The target is a carboxymuconolactone decarboxylase-like domain-containing protein.

Target sequence: MSTFNVPKREEVSSNNQAFFDNLEKAVGFVPNLFATYAHSENALGNYLSLSNAKTSLKAKEKEVVNLAVSEVNNCIYCLSAHTAIGKMNGFTDDQILELRAGRASFDDKLDALARLSRNITEKRGATDQNILDNFFEAGWTKENLIDTIVLVGDKTISNYLHRTTQVPVDFPIAKSLEAVEA

Starting minibinder sequence: DEEEFPEEFEELYENVKELAKSDDFLVGDNAEKLFEAFQEIYEAFEDGDFDEDALDEFLNYLI

The two are predicted to dock like this:
Amino acid sequence: MSTFNVPKREEVSSNNQAFFDNLEKAVGFVPNLFATYAHSENALGNYLSLSNAKTSLKAKEKEVVNLAVSEVNNCIYCLSAHTAIGKMNGFTDDQILELRAGRASFDDKLDALARLSRNITEKRGATDQNILDNFFEAGWTKENLIDTIVLVGDKTISNYLHRTTQVPVDFPIAKSLEAVEA
Amino acid sequence: DEEEFPEEFEELYENVKELAKSDDFLVGDNAEKLFEAFQEIYEAFEDGDFDEDALDEFLNYLI
């Protein structure tokens, strides 16, 4: 099995070194998955441009999408990172497990977002009409829908990168999800 | 100089602090580095020098 290394700062181009320096300044370290993008000259900068773009989704709402998508795509790295980020944003451990299952019994609006995010990802865009109708009935807008789709794509890129390269997880390891059916 | 969201900002600080304690084994000093980065943003906020761009980057650069 091929093994991808996590590049060190001195092993990447000067352009990618600048991104590493910005990440270090912002969060204190370069997350392994971001470093992995830097095997490509332009992938890290392009991804960060997408990921940092302004959006109608709030930080907590992004974590709902991130957790649901990452569970469907079975990315332990992203599940581990977004469990930590989700807890920073105020979700409990039990709420995180629900969100990963594509549900949020504790908040009807977030439940609609979680169900939609899971459905879009599972169906590769062939979304069930009743789930989409429920998203709008819960109070989400067309702008929120588009931004949700963008974030589903964003997280799928990172999910695929980790699933392919298997670089070490540098966040607390997410626990196994016991399947919870509504 | 901005004092928006003081209660939410306080909760974020406590949550990051607890994260920094929760798993020293696998992520070694990364949790400490993350907390130190946020602590600088928080201390600037308390001192009236809030940098909203730094907070936005902190929240967006974790993956």

All structures and binding outcomes here were predicted by a model, and none was measured experimentally.

## Mutant 1: N30W

N30W was strongly disfavored by the calculation. In the starting design, N30 on the binder's second helix rested against target F29, but with tryptophan there the binder could not be placed reliably. The indole may have been too bulky, although no dependable contacts were available to confirm this. The starting design remained the incumbent, the best so far.

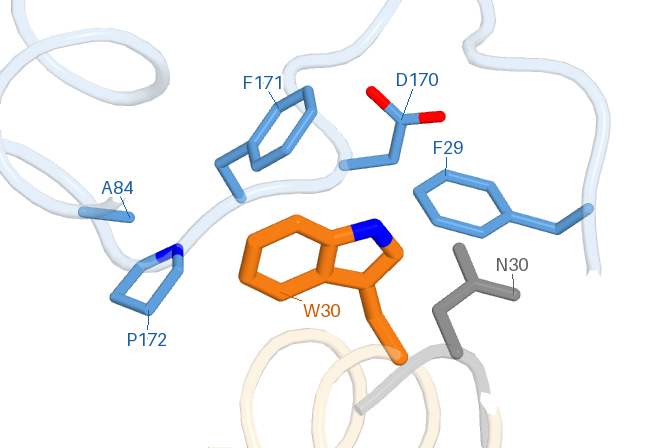
N30W laid onto the earlier pose near target F29 and F171, with the old side chain gray, the new one orange and target residues blue. These views use one predicted model apiece and draw its polar contacts as dashes; the text goes by what most predictions agree on, which may be fewer bonds.

## Mutant 2: D53E+L59F+I63A

The calculation favored D53E+L59F+I63A, which became the incumbent. On helix 3, L59 had made no steady contact, whereas the larger F59 reached target A59 and N89. Shortening the terminal I63 to alanine kept its packing against target H82 but gave up P31, F34 and a backbone hydrogen bond to H82. Position 53 had no lasting contact in either form. The new aromatic packing may have helped, but no edit was tested alone.

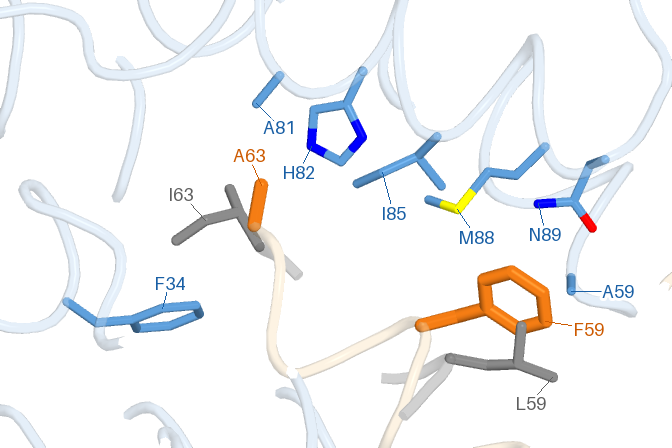
I63A and L59F with target F34, A59, H82 and N89.

## Mutant 3: D1E+F25Y

D1E+F25Y was heavily disfavored and was dropped. Neither acid at position 1 engaged the target steadily. The binder's loop residue F25 had lain against target A84 and M88, and tyrosine kept only M88. Binder V27 also lost target F171, and binder F58 lost target M88. A hydroxyl may be costly in this nonpolar patch, though its effect was not separated from D1E.

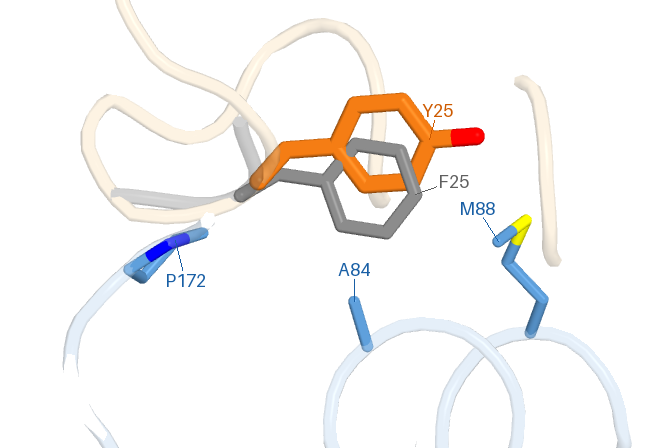
F25Y with target A84, M88 and P172.

## Mutant 4: A63V

A63V was disfavored, so alanine stayed. Valine extended the terminal contacts from target H82 to Y77 and A81, and its backbone hydrogen-bonded to target K155. Elsewhere the binder gained packing on target P172, but its N60 lost a hydrogen bond to target K62, and its V27 and F58 lost target F171 and M88, respectively. A branched terminal residue may have shifted the binder at the expense of more useful interactions.

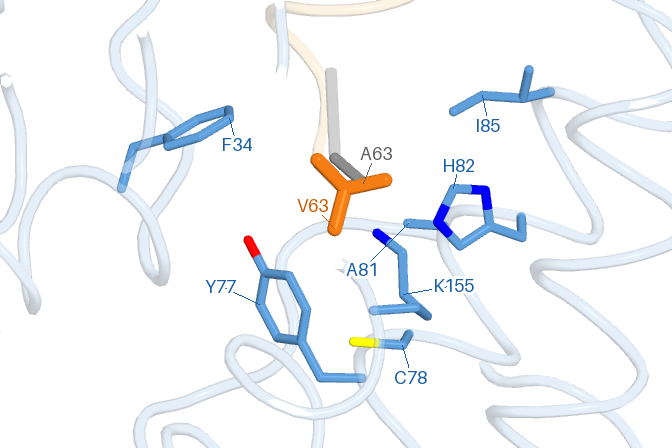
A63V among target Y77, A81, H82 and K155.

## Mutant 5: L26Y+Y61W+A63I

The calculation strongly disfavored L26Y+Y61W+A63I. In the incumbent, loop residue L26 touched target F171 and A63 touched target H82. Y61, on helix 3, nestled among target L23, A26, L48 and N52 and hydrogen-bonded to N52. Enlarging all three left no trustworthy binding arrangement, so crowding is only a possible explanation. None of the edits was kept.

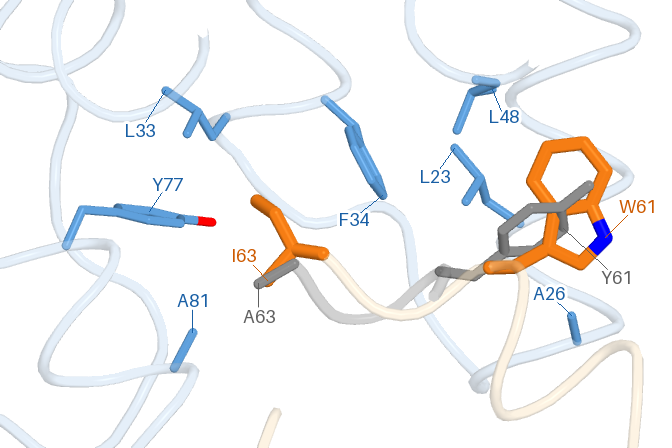
Y61W and A63I with target L23, A26, L48 and Y77.

## Mutant 6: N15I+F58L+Y61E

N15I+F58L+Y61E was also sharply disfavored, leaving the incumbent in place. The model could not settle on a pose. Isoleucine lacks the amide with which N15, on helix 1, had bonded to the backbone of target K87 and M88. Leucine removed the F58 ring that lay on target V27 and M88, and glutamate put a charge in Y61's largely nonpolar site. Any of these could have contributed.

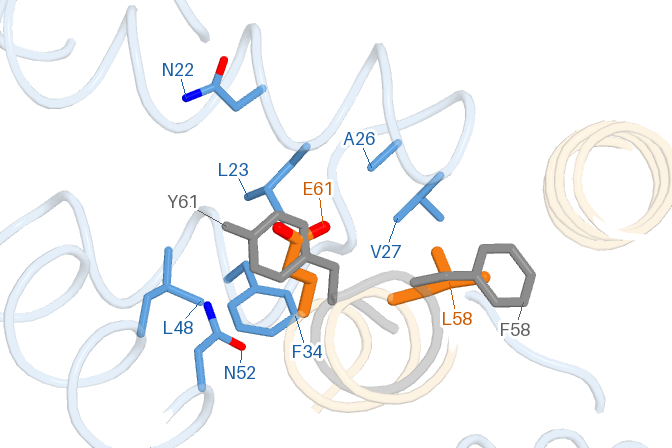
Y61E and F58L near target L23, V27, L48 and N52.

## Mutant 7: L34F+Y61R+L62R

L34F+Y61R+L62R was disfavored by a wide margin and discarded. Binder L34 had only grazed the target, but L62 on helix 3 had sat against target V27, F29, I85 and M88. The mutant's placement was uncertain. Arginines at 61 and 62 plausibly suited their hydrophobic surroundings poorly, since burying charge is costly, but L34F may share the blame.

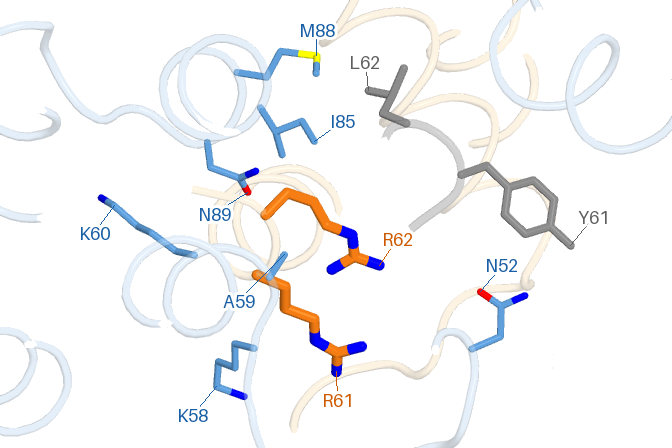
Y61R and L62R laid onto the earlier pose, with target N52, I85, M88 and N89.

## Mutant 8: L62W

The calculation disfavored L62W, and leucine was retained. Tryptophan kept leucine's partners, added target F171 and made a backbone hydrogen bond to target N89. Helix 1 gained some packing too. However, binder A37 and F58 both came away from target V27, and binder N15 lost its bond to target K87. Accommodating the large ring apparently disturbed the surrounding fit.

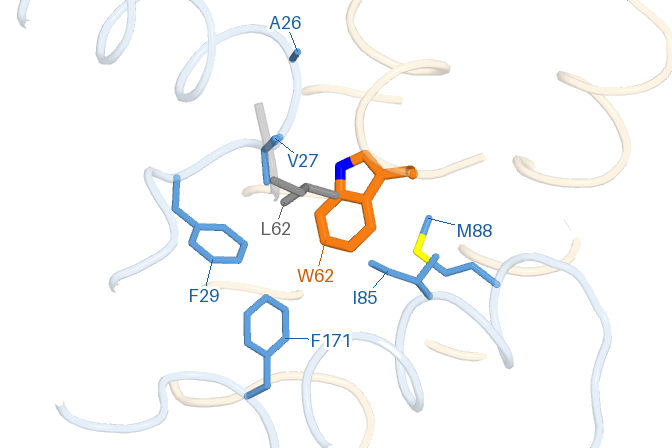
L62W with the old binder laid onto the new pose, beside target V27, F29, I85, M88 and F171.

## Mutant 9: N30E

N30E was strongly disfavored, so the incumbent stood. As with tryptophan, replacing the asparagine that touched target F29 left no reliable complex. Repulsion from target D170 is conceivable, but the two substitutions together suggest more generally that this position suits a compact, neutral side chain.

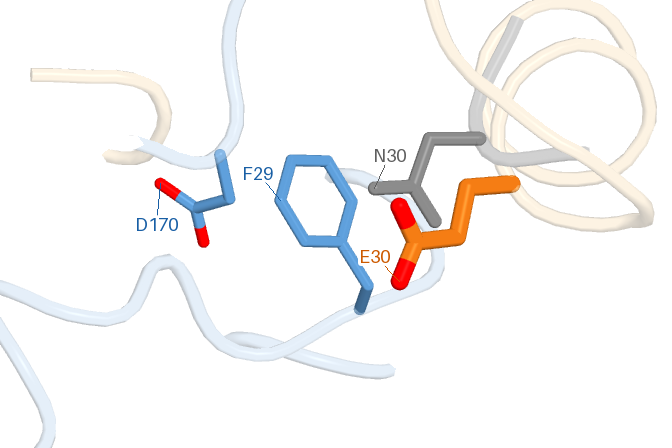
N30E with target F29 and D170.

## Mutant 10: L34V+A37S

L34V+A37S was favored by the calculation, and both helix 2 edits were carried forward. Where L34 had merely brushed the target, V34 packed against target F29. S37 preserved alanine's contact with target V27 and added a hydrogen bond to the backbone of target G28, a natural partner for a small hydroxyl. Together these gains may have outweighed the loss of binder F25's contact with target A84 and binder F58's with target M88.

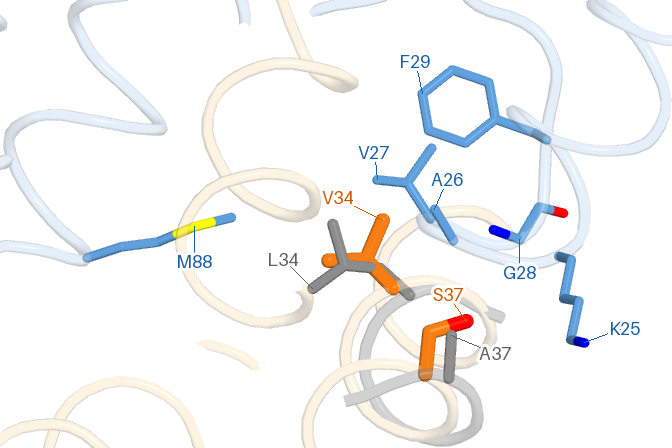
A37S and L34V beside target V27, G28 and F29.

## Mutant 11: V27F+V34L

Against the new incumbent, V27F+V34L was heavily disfavored, and neither edit survived. The binder's loop residue V27 had touched target D170, F171 and P172, and phenylalanine lost D170. The restored L34 touched target M88 as well as F29. Despite some added packing elsewhere, binder F25 lost target M88, E53 lost a salt bridge to target K54, and N60 lost a bond to the backbone of target S51. The extra bulk may have reseated the binder.

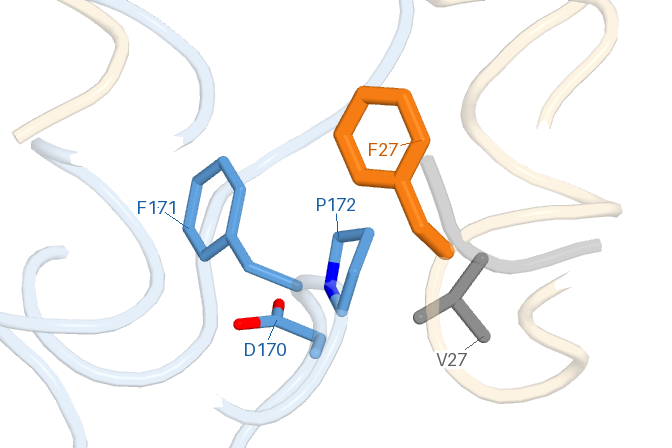
Binder V27F with target D170, F171 and P172.

## Mutant 12: L26M

The calculation favored L26M, making this mutant the incumbent. Leucine had packed against target F171, while methionine reached both F171 and F29. Its flexible, unbranched chain probably bridged the two aromatic rings more easily. The salt bridge from binder E53 to target K54 disappeared, suggesting that it was dispensable.

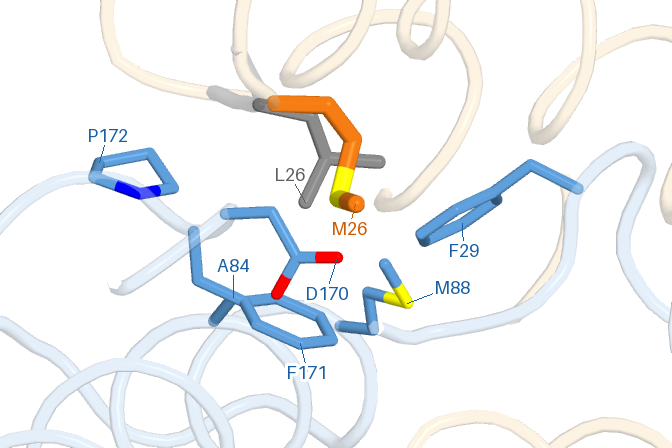
L26M near target F29, M88 and F171.

## Mutant 13: E52D+D56S

E52D+D56S was disfavored and set aside. On helix 3, position 52 made no steady contact before or after, while S56 only skimmed target K62, where D56 had had no lasting partner. Binder F59 regained target A59, and Y61 lost its packing against target N52. These small changes do not clearly explain the result.

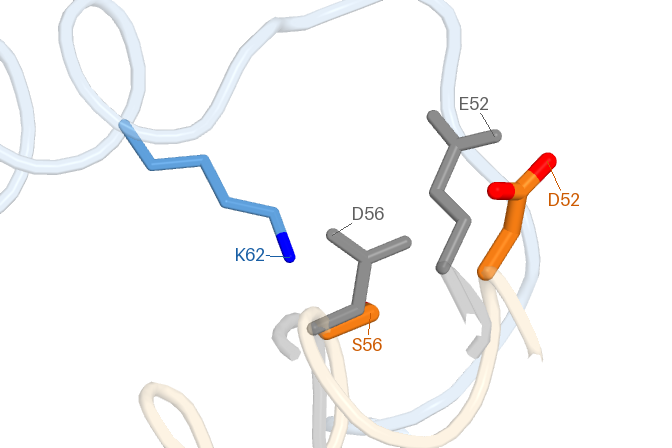
D56S and E52D with target K62.

## Mutant 14: E57N

E57N was essentially neutral in the calculation, and the incumbent was kept. On helix 3, glutamate had made glancing contact with target A26 and N52, and asparagine grazed only N52. Such a peripheral position seemed to have little need for its charge.

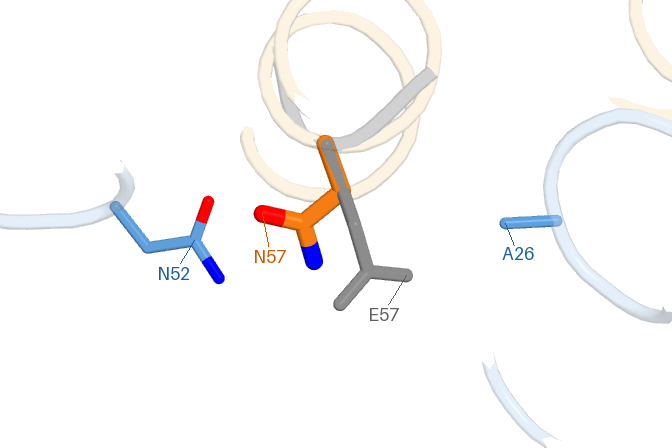
E57N beside target A26 and N52.

## Mutant 15: L19Y+M26F+V27W

The calculation disfavored L19Y+M26F+V27W, so it was not adopted. On helix 1, Y19 added target A84 to leucine's partners, K87 and M88. In the loop, F26 kept target F171 but exchanged F29 for A84 and M88, while W27 kept target F171 and P172 but traded D170 for I173. Losing methionine's bridge may have mattered, although the three effects cannot be separated.

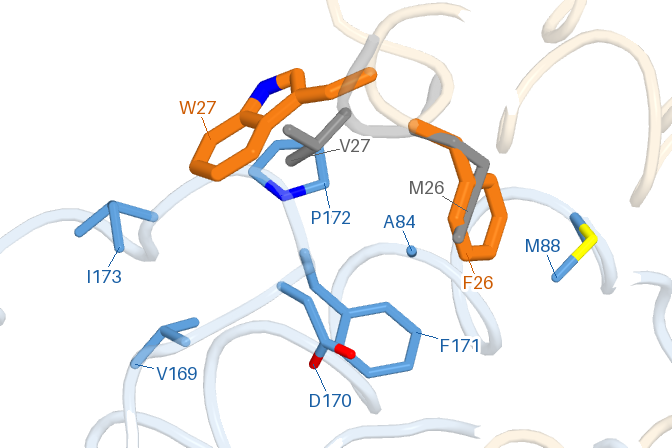
M26F and V27W among target A84, M88, F171, P172 and I173.

## Mutant 16: Y61L+L62I

Y61L+L62I was strongly disfavored, and the incumbent held. Y61 had contacted target N22, L23, A26, L48 and N52, with a hydrogen bond to N52, whereas leucine reached only L23. I62 kept target V27, I85 and M88 but swapped F29 for F171. The loss of tyrosine's reach and hydroxyl is a likely cause, though Y61 was never changed alone.

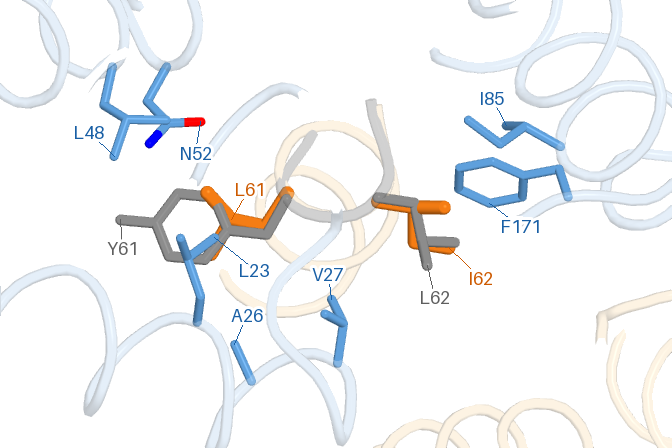
Y61L and L62I with target L23, V27, N52, I85 and F171.

## The final design

The best design was mutant 12, which the calculation strongly favored over the start. It carried L26M+L34V+A37S+D53E+L59F+I63A, and its interface was predicted with confidence.

Final sequence: DEEEFPEEFEELYENVKELAKSDDFMVGDNAEKVFESFQEIYEAFEDGDFDEEALDEFFNYLA

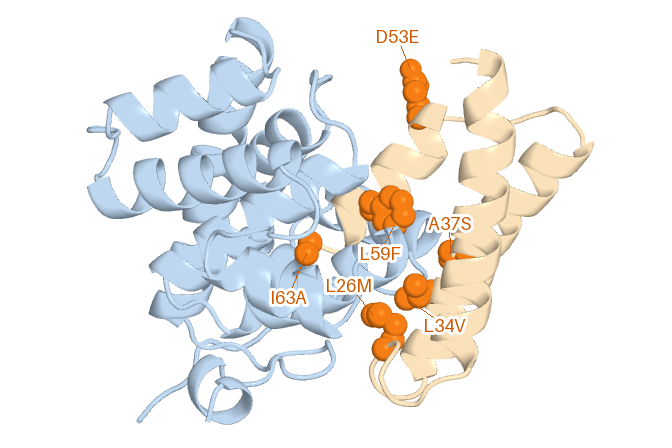
The whole final complex, with the target pale blue, the binder pale orange and side chains that differ from the start as orange spheres.

## What this target wants

The predictions favor closely fitted hydrophobic side chains over target V27, F29, I85, M88 and F171. On the binder, F58, F59 and L62 supply much of this packing, while V16, L19 and F25 gather around target M88. Flexible methionine suits position 26, between target F29 and F171. Tyrosine at 61 offers both a ring for target L23, A26 and L48 and a hydrogen bond to N52.

Around that core, the predictions favor compact polar residues: N15 and S37 bonding to the target's backbone, N60 bonding to target S51, N52 and K62, and N30 resting on target F29. Small side chains also appear to suit binder positions 27 and 34 (valine) and 63 (alanine), though only the last was tested alone.

The modelled results argue against tryptophan or glutamate at 30, tryptophan at 62 and valine at 63. With less certainty, because the edits came in groups, they also argue against replacing Y61, putting a charge at 62, adding a hydroxyl at 25 or placing an aromatic ring at binder position 27. Larger side chains often gained local contacts while the binder lost others, and predicted binding suffered.